# Designing a minibinder against a Toprim domain-containing protein

The target is a Toprim domain-containing protein from Bacillales.

Target sequence: MIVDKCIIVEGRSDKLNIAPIFAEDVKIICTNGTISEDALLDLLEPFEECKLYTLFDADNSGEKLRKLTKRIYSEAVHLFIPRTYIEVANAPRKVLANLLSEAKFSVHKQYLSSSIEI

Starting binder: SNKYVRAVEPRFWGPAREVFAGVKPGMTVRQYRRAAKAVFRKRGYDVKDPEVREAHKQLALAFIKLRDQ

Here is the predicted structure of the unmutated complex.
């Protein structure tokens, strides 16, 4: 297995914001908006061996995607941005890096800060 | 169960019954999908064939209904 972690985000903007943070190979998968149960099964079919994570927006759209993913893929790990940023695409990379590091992703040290304690 | 097997075309009922016979408590959707591919592959089906992939998706949907009962 070349890639053993997969993270699902809503869209390309989210992917572009988080991709530079990772210091390991991570498959970043975009739903491109709300999707059906059927479409989610298709989307994740190639990644059945990965440890599965979600990182969706802190809004109604993100909540729907999180609930759907939780119902279908009970083993998925759900990551949450602080509600103040609303969208993953708009969250500061230092905030995202700390979140990802706490979830045991390898992240580039330039995004970590000793001044971020919470 | 006959009702879950009938989610796919009759030609797939044999392998579908075998997949459901192997279902265990706590099996995840991803584990089920891997098991289904293994059973179909063993029986000579091309798991990349669009009709087989569609059958696998319908079986996964049926499994979710079974799991959530």
């Amino acid at each position: 297995m070349i890639v053993d972690k997969c993270i699902i985000v809503e869209g390309r903007s989210d992917k572009l914001n988080i991709a530079p943070i990772f210091a390991e190979d991570v498959k970043i998968i975009c739903t491109n908006g709300t999707i059906s149960e059927d479409a989610l099964l298709d989307l994740l079919e190639p990644f059945e061996e990965c440890k599965l994570y979600t990182l969706f927006d802190a809004d109604n759209s993100g909540e729907k995607l999180r609930k759907l993913t939780k119902r279908i893929y009970s083993e998925a790990v759900h990551l949450f941005i602080p509600r103040t940023y609303i969208e993953v695409a708009n969250a500061p990379r230092k905030v995202l890096a700390n979140l990802l590091s706490e979830a045991k992703f390898s992240v580039h040290k330039q995004y970590l800060s000793s001044s971020i304690e919470i | 169960s006959n009702k879950y097997v009938r989610a796919v075309e009759p030609r797939f009922w044999g392998p579908a019954r075998e997949v459901f016979a192997g279902v265990k408590p706590g099996m995840t959707v991803r584990q089920y999908r891997r098991a289904a591919k293994a059973v179909f592959r063993k029986r000579g089906y091309d798991v990349k064939d669009p009709e087989v992939r569609e059958a696998h998706k319908q079986l996964a949907l049926a499994f979710i209904k079974l799991r959530d009962q």

Every structure and binding outcome here is predicted by computation, not measured.

## Trial 1: K37H

Q: What is the net effect of K37H on the starting design's binding?

A: A large predicted loss. K37, on binder helix 3, forms salt bridges with target E45 and E48. Histidine is shorter and mostly uncharged, so it probably cannot replace them. The variant has no reliably modelled binding position, and the starting design remains the current lead.

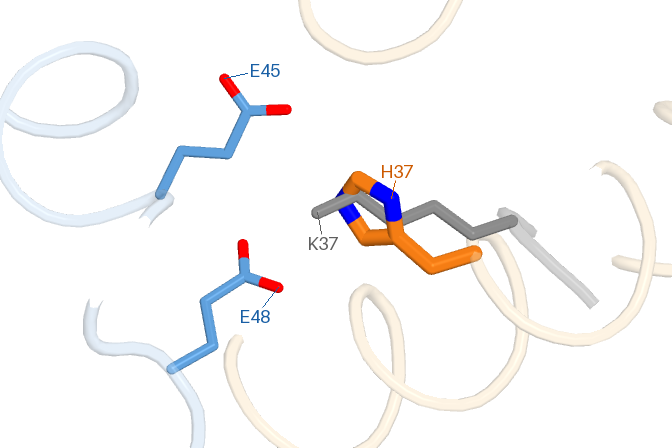
K37H, with the old side chain in gray, the new one in orange, and target E45 and E48 in blue. In every panel, a dashed line is a polar contact in that particular model; the text counts only contacts that most of the models share.

## Trial 2: D68N

Q: Which binds more strongly, D68N or the current lead?

A: The lead is predicted to. On binder helix 4, either side chain only grazes target R71. Binder R34 stops resting against target E49, but the local contacts offer no clear explanation.

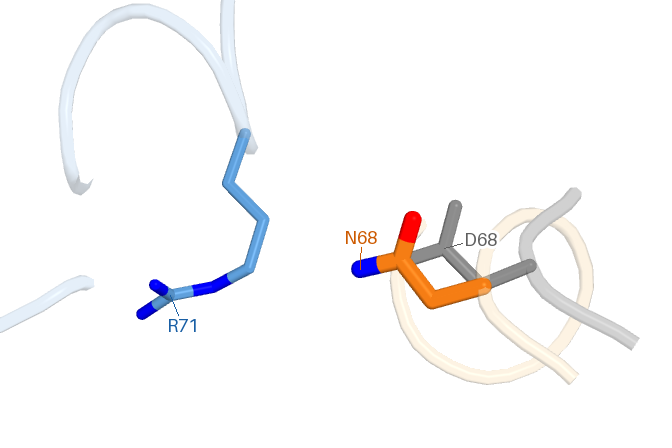
D68N with target R71.

## Trial 3: R30K

Q: Would R30K make binding weaker or stronger?

A: Weaker, by prediction. From binder helix 3, R30 hydrogen-bonds to the backbone of target F47, E48 and C50, lies against Y73 and pairs with E75. Lysine keeps the charge but yields no dependable complex, suggesting that arginine's branched hydrogen-bonding group matters.

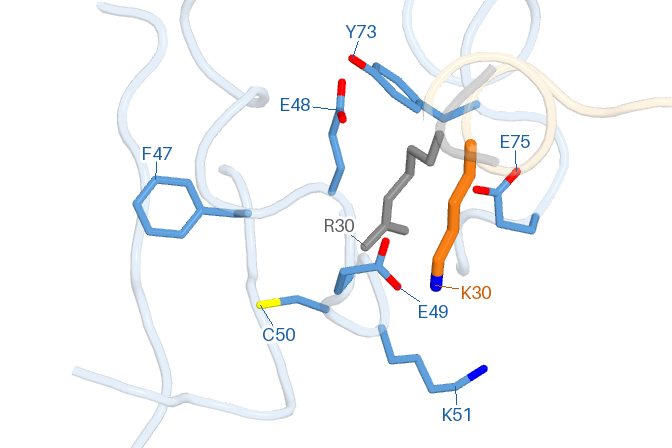
R30K with target residues including F47, E48, C50, Y73 and E75.

## Trial 4: T28Y

Q: What does T28Y do to binding overall?

A: No net effect is predicted. Both threonine and tyrosine at this binder loop position sit against target E75, so the ring seems to add little. The lead keeps T28.

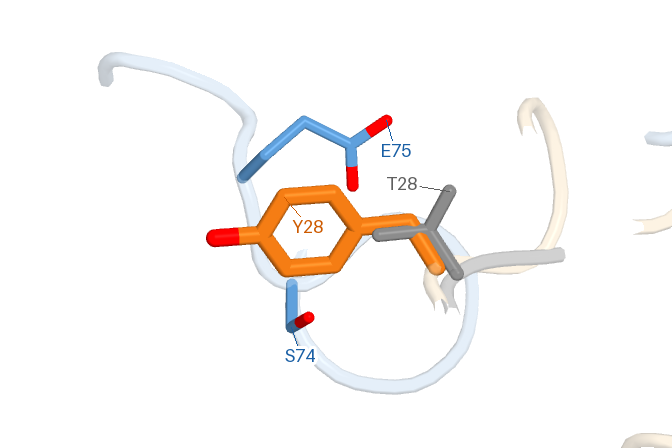
T28Y with target S74 and E75.

## Trial 5: K37I

Q: How does K37I rank against the current lead?

A: The lead is expected to bind more strongly. Isoleucine cannot form lysine's salt bridges with target E45 and E48, and the binder's placement becomes uncertain. As with histidine, the missing charge is the likely cause.

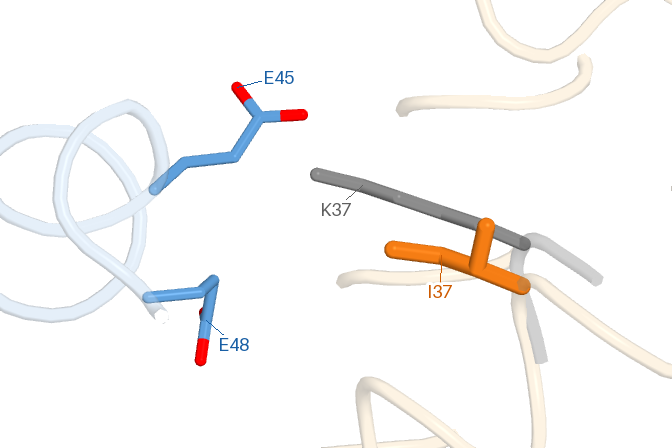
K37I with target E45 and E48.

## Trial 6: H56N

Q: Would H56N weaken binding or strengthen it?

A: Strengthen it, according to the prediction. Neither residue at this site on binder helix 4 touches the target consistently, so contacts do not explain the gain. H56N joins the current lead.

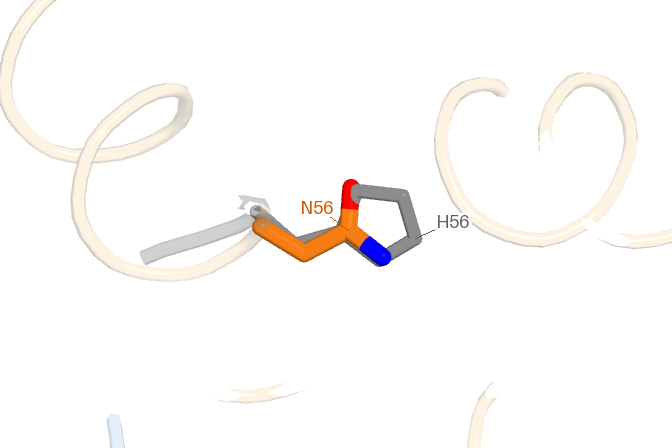
H56N, with no target residue close enough to be drawn.

## Trial 7: K57Y

Q: What is the net effect of K57Y?

A: A large loss in predicted binding. K57, on binder helix 4, forms salt bridges with target D38 and D42 and leans on L41. A bulky, neutral tyrosine probably suits this acidic patch poorly, and no convincing bound arrangement emerges.

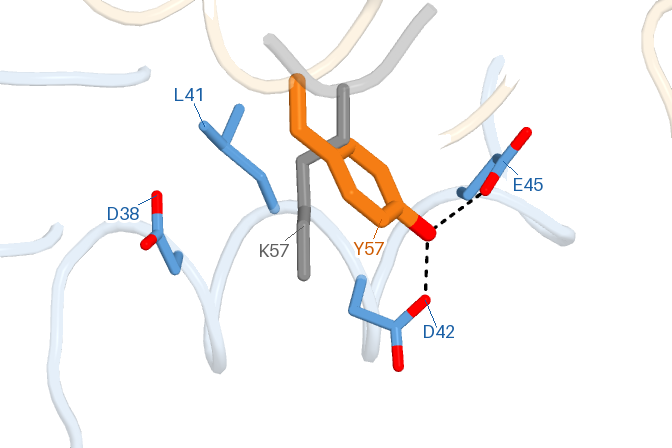
K57Y with target D38, L41, D42 and E45.

## Trial 8: R67Y

Q: Which holds the target more tightly, R67Y or the current lead?

A: The lead, by a wide predicted margin. R67, on binder helix 4, hydrogen-bonds to the backbone of target R71 and I72. Tyrosine makes no lasting contact, which likely removes an anchor.

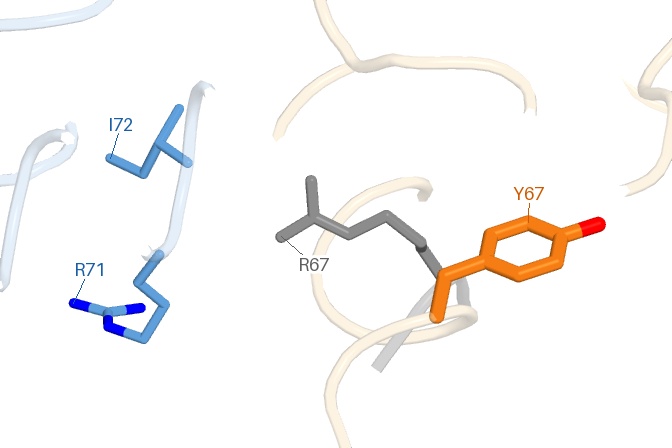
R67Y with target R71 and I72.

## Trial 9: R53I

Q: Is binding weaker or stronger with R53I?

A: Weaker, as modelled. R53, on binder helix 4, forms a salt bridge with target E45, which isoleucine only brushes. Binder K37 also loses its packing against that glutamate. Giving up the bridge without a replacement probably explains the drop.

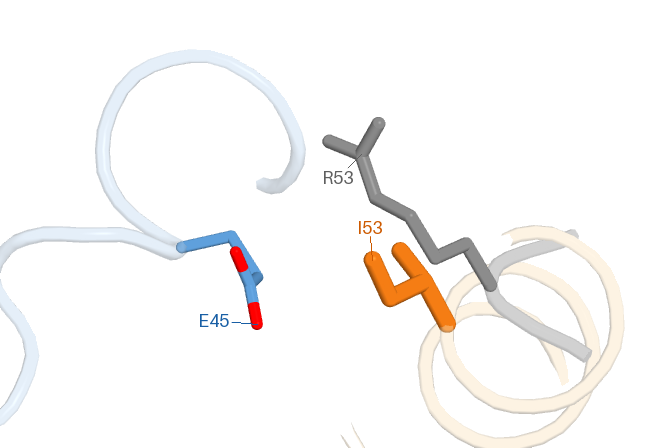
R53I with target E45.

## Trial 10: R53Y

Q: What is the overall effect of R53Y?

A: A net gain in predicted binding. Tyrosine gives up the salt bridge but lies against target E45 and hydrogen-bonds to D42, a combination that plausibly repays the lost charge. Elsewhere, binder R30 gains contact with target L52, while binder R33 loses its salt bridge to target E48 and binder K37 its packing against target E45. The current lead now carries H56N and R53Y.

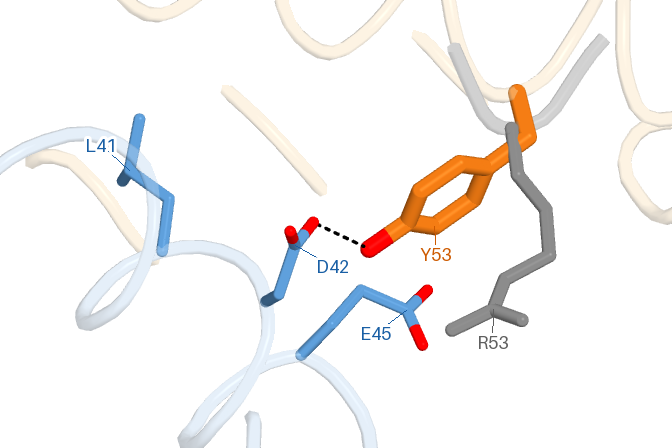
R53Y with target L41, D42 and E45.

## Trial 11: R33Q

Q: Between R33Q and the current lead, which binds better?

A: The prediction favors the lead. R33, on binder helix 3, hydrogen-bonds to the backbone of target L41 and rests on E45. Glutamine only skims L41, probably because it is too short.

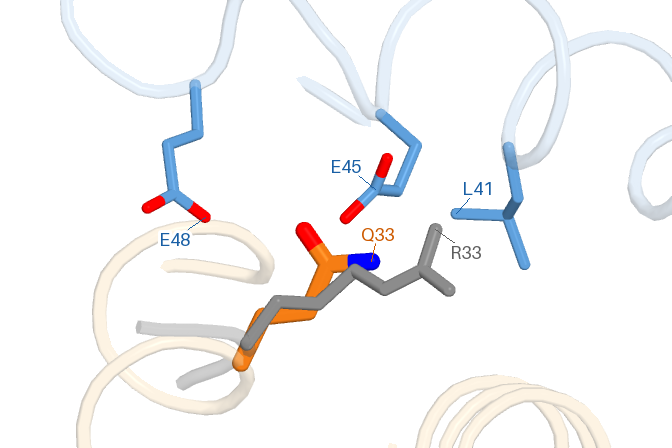
R33Q with target L41, E45 and E48.

## Trial 12: K57R

Q: Would K57R bind more weakly than the current lead, or more strongly?

A: Far more weakly, by prediction. Lysine bridges target D38 and D42 and touches L41, whereas arginine engages only D42. Binder L61 picks up contact with target D38, apparently without compensating. Side-chain shape seems to matter here as well as charge.

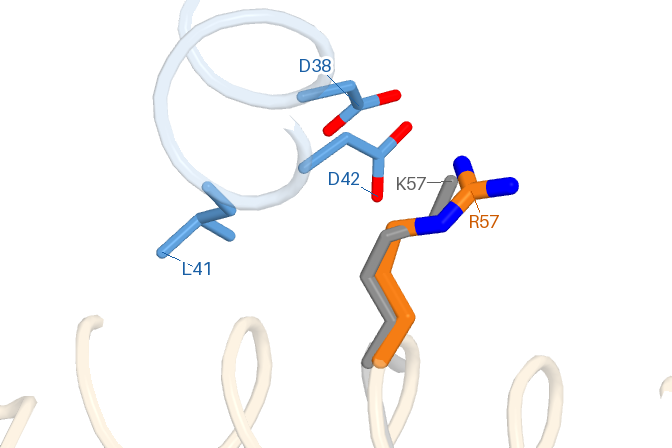
K57R with target D38, L41 and D42.

## Trial 13: A60R

Q: What is the net result of A60R?

A: Predicted binding falls sharply. A60, on binder helix 4, just reaches target L41. Arginine may be too large for this spot, and the variant cannot be placed on the target with confidence.

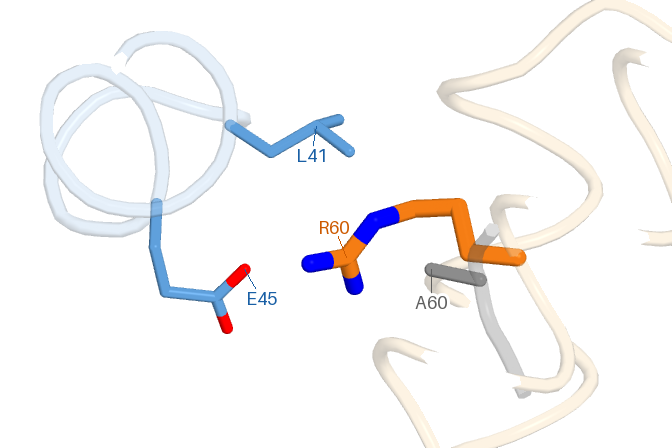
A60R with target L41 and E45.

## Trial 14: A60L

Q: Which is the stronger binder, A60L or the current lead?

A: The lead, as computed. Leucine makes fuller contact with target L41, and binder R30 and R33 gain contacts with target E48 and L41, respectively. However, binder R30 leaves target L52, and binder R34 loses packing against target E48 and E49. The extra bulk may shift how the binder sits.

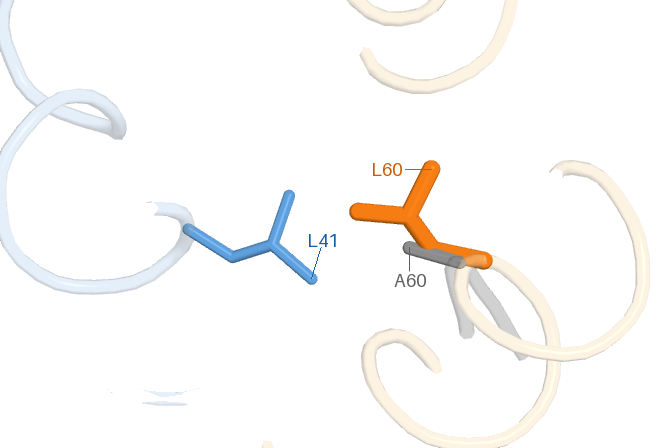
A60L with target L41.

## Trial 15: R67M

Q: Would R67M loosen binding or tighten it?

A: It is predicted to loosen it. Methionine cannot donate arginine's hydrogen bonds to the backbone of target R71 and I72, and finds no stable contact. Binder R33 gains packing against target L41, while binder L61 loses target E37. As with tyrosine, the lost backbone bonds are the likely cost.

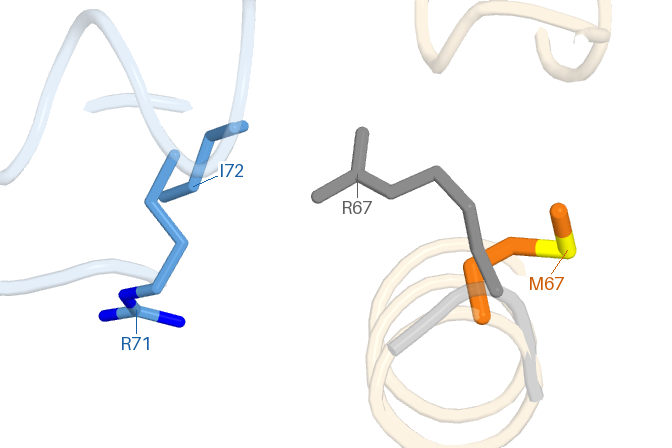
R67M with target R71 and I72.

## Trial 16: Y53N

Q: On balance, what does Y53N do to binding?

A: It causes a large predicted loss. Asparagine loses the hydrogen bond to target D42 and scarcely reaches E45, while the contacts of binder R30 and K37 shift. Polarity without tyrosine's reach seems insufficient.

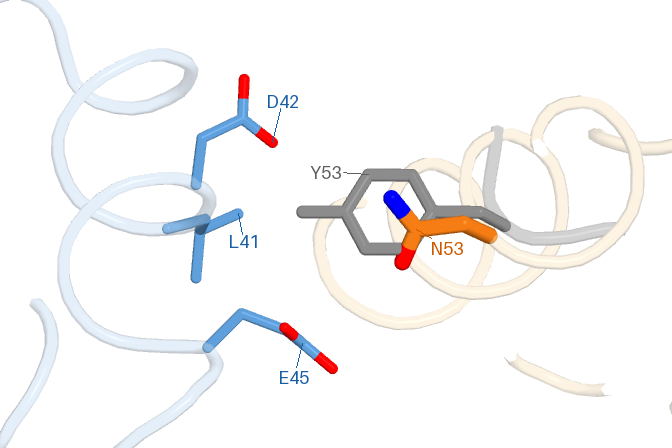
Y53N with target L41, D42 and E45.

## Trial 17: T28D

Q: How does T28D compare with the current lead?

A: The lead has the stronger predicted binding. Aspartate still touches target E75 but puts a negative charge beside it. That repulsion probably outweighs the restored salt bridge between binder R33 and target E48.

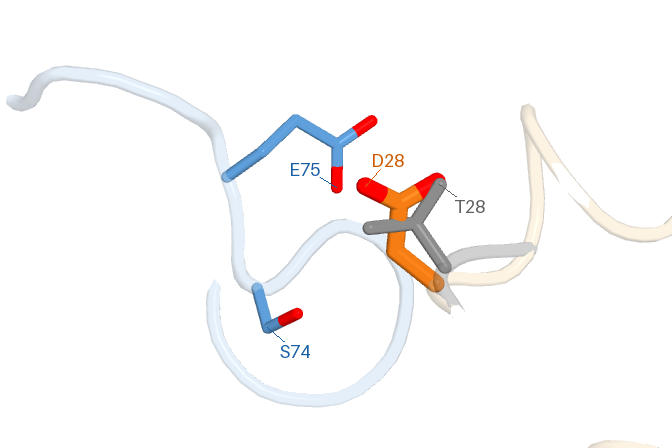
T28D with target S74 and E75.

## Trial 18: V29L

Q: Would V29L be a weaker binder or a stronger one?

A: Weaker, the prediction says. V29, on binder helix 3, nestles against target I72 and Y73, and leucine trades I72 for L41. Binder R30 and R33 gain bonds to target E48, but R33 loses its hold on target L41 and E45. The longer side chain may disturb its neighbors' fit.

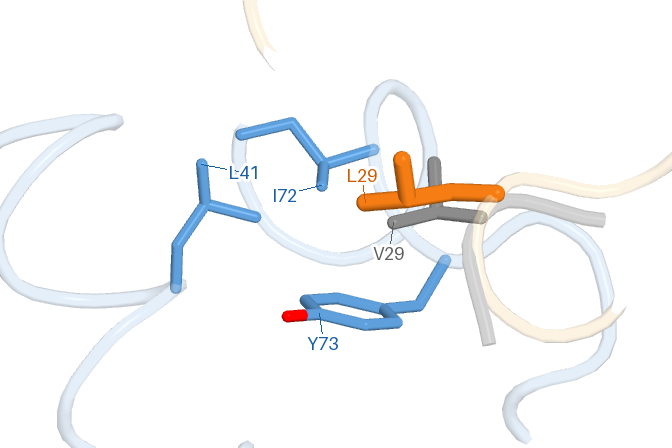
V29L with target L41, I72 and Y73.

## Trial 19: L61Y

Q: What is the net effect of L61Y?

A: A predicted gain in binding. On binder helix 4, tyrosine keeps leucine's contacts with target E37 and L41 and adds a hydrogen bond to D38. That bond plausibly outweighs some lost packing at binder R30, K57 and I64. The change is kept.

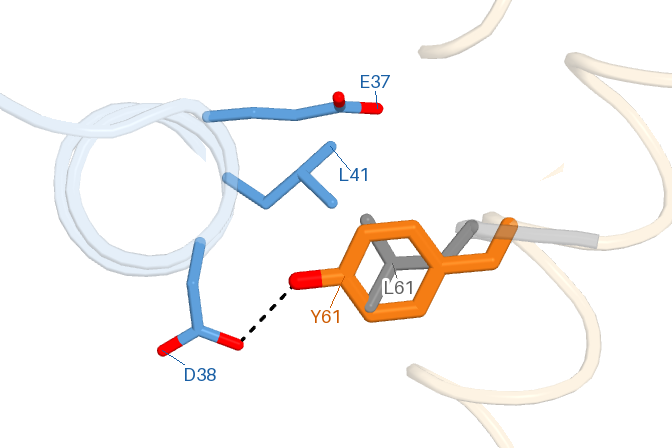
L61Y with target E37, D38 and L41.

## The final design

The best design combines H56N, R53Y and L61Y. It is predicted to bind far better than the start, with a confidently modelled interface.

Final sequence: SNKYVRAVEPRFWGPAREVFAGVKPGMTVRQYRRAAKAVFRKRGYDVKDPEVYEANKQLAYAFIKLRDQ

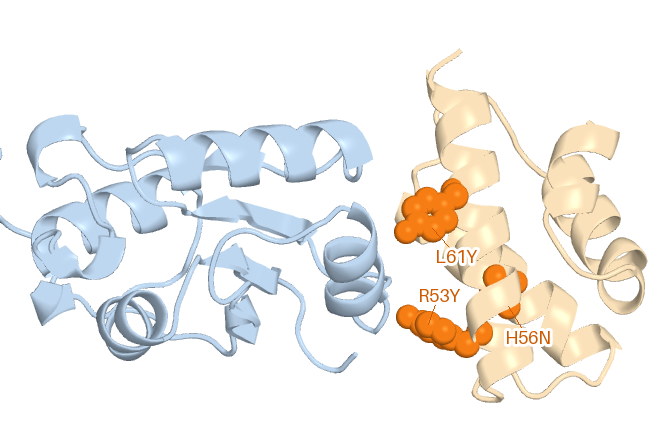
The final complex, with the target in pale blue, the binder in pale orange, and the side chains changed by H56N, R53Y and L61Y as orange spheres.

## What this target wants from a binder

The predictions favor well-fitted positive side chains facing this acidic surface. Binder K37 pairs with target E45 and E48, and binder K57 with target D38 and D42. Arginine is favored at binder positions 30, 33 and 67, where it reaches the target backbone. Binder R34 and I64 also contact the target, though neither is varied here.

Tyrosine is favored at binder positions 53 and 61, where it combines packing with a hydrogen bond to a target aspartate. Compact side chains fare best at binder V29 and A60, and asparagine is preferred at 56 for reasons the contacts do not reveal.

The predictions argue against removing the binder's charge at 37, 57 or 67, adding bulk at 29 or 60, using a short side chain at 53, placing an acid at 28, or making D68N. Even swapping lysine and arginine at 30 or 57 lowers predicted binding, so matching the target's charge is only part of the job.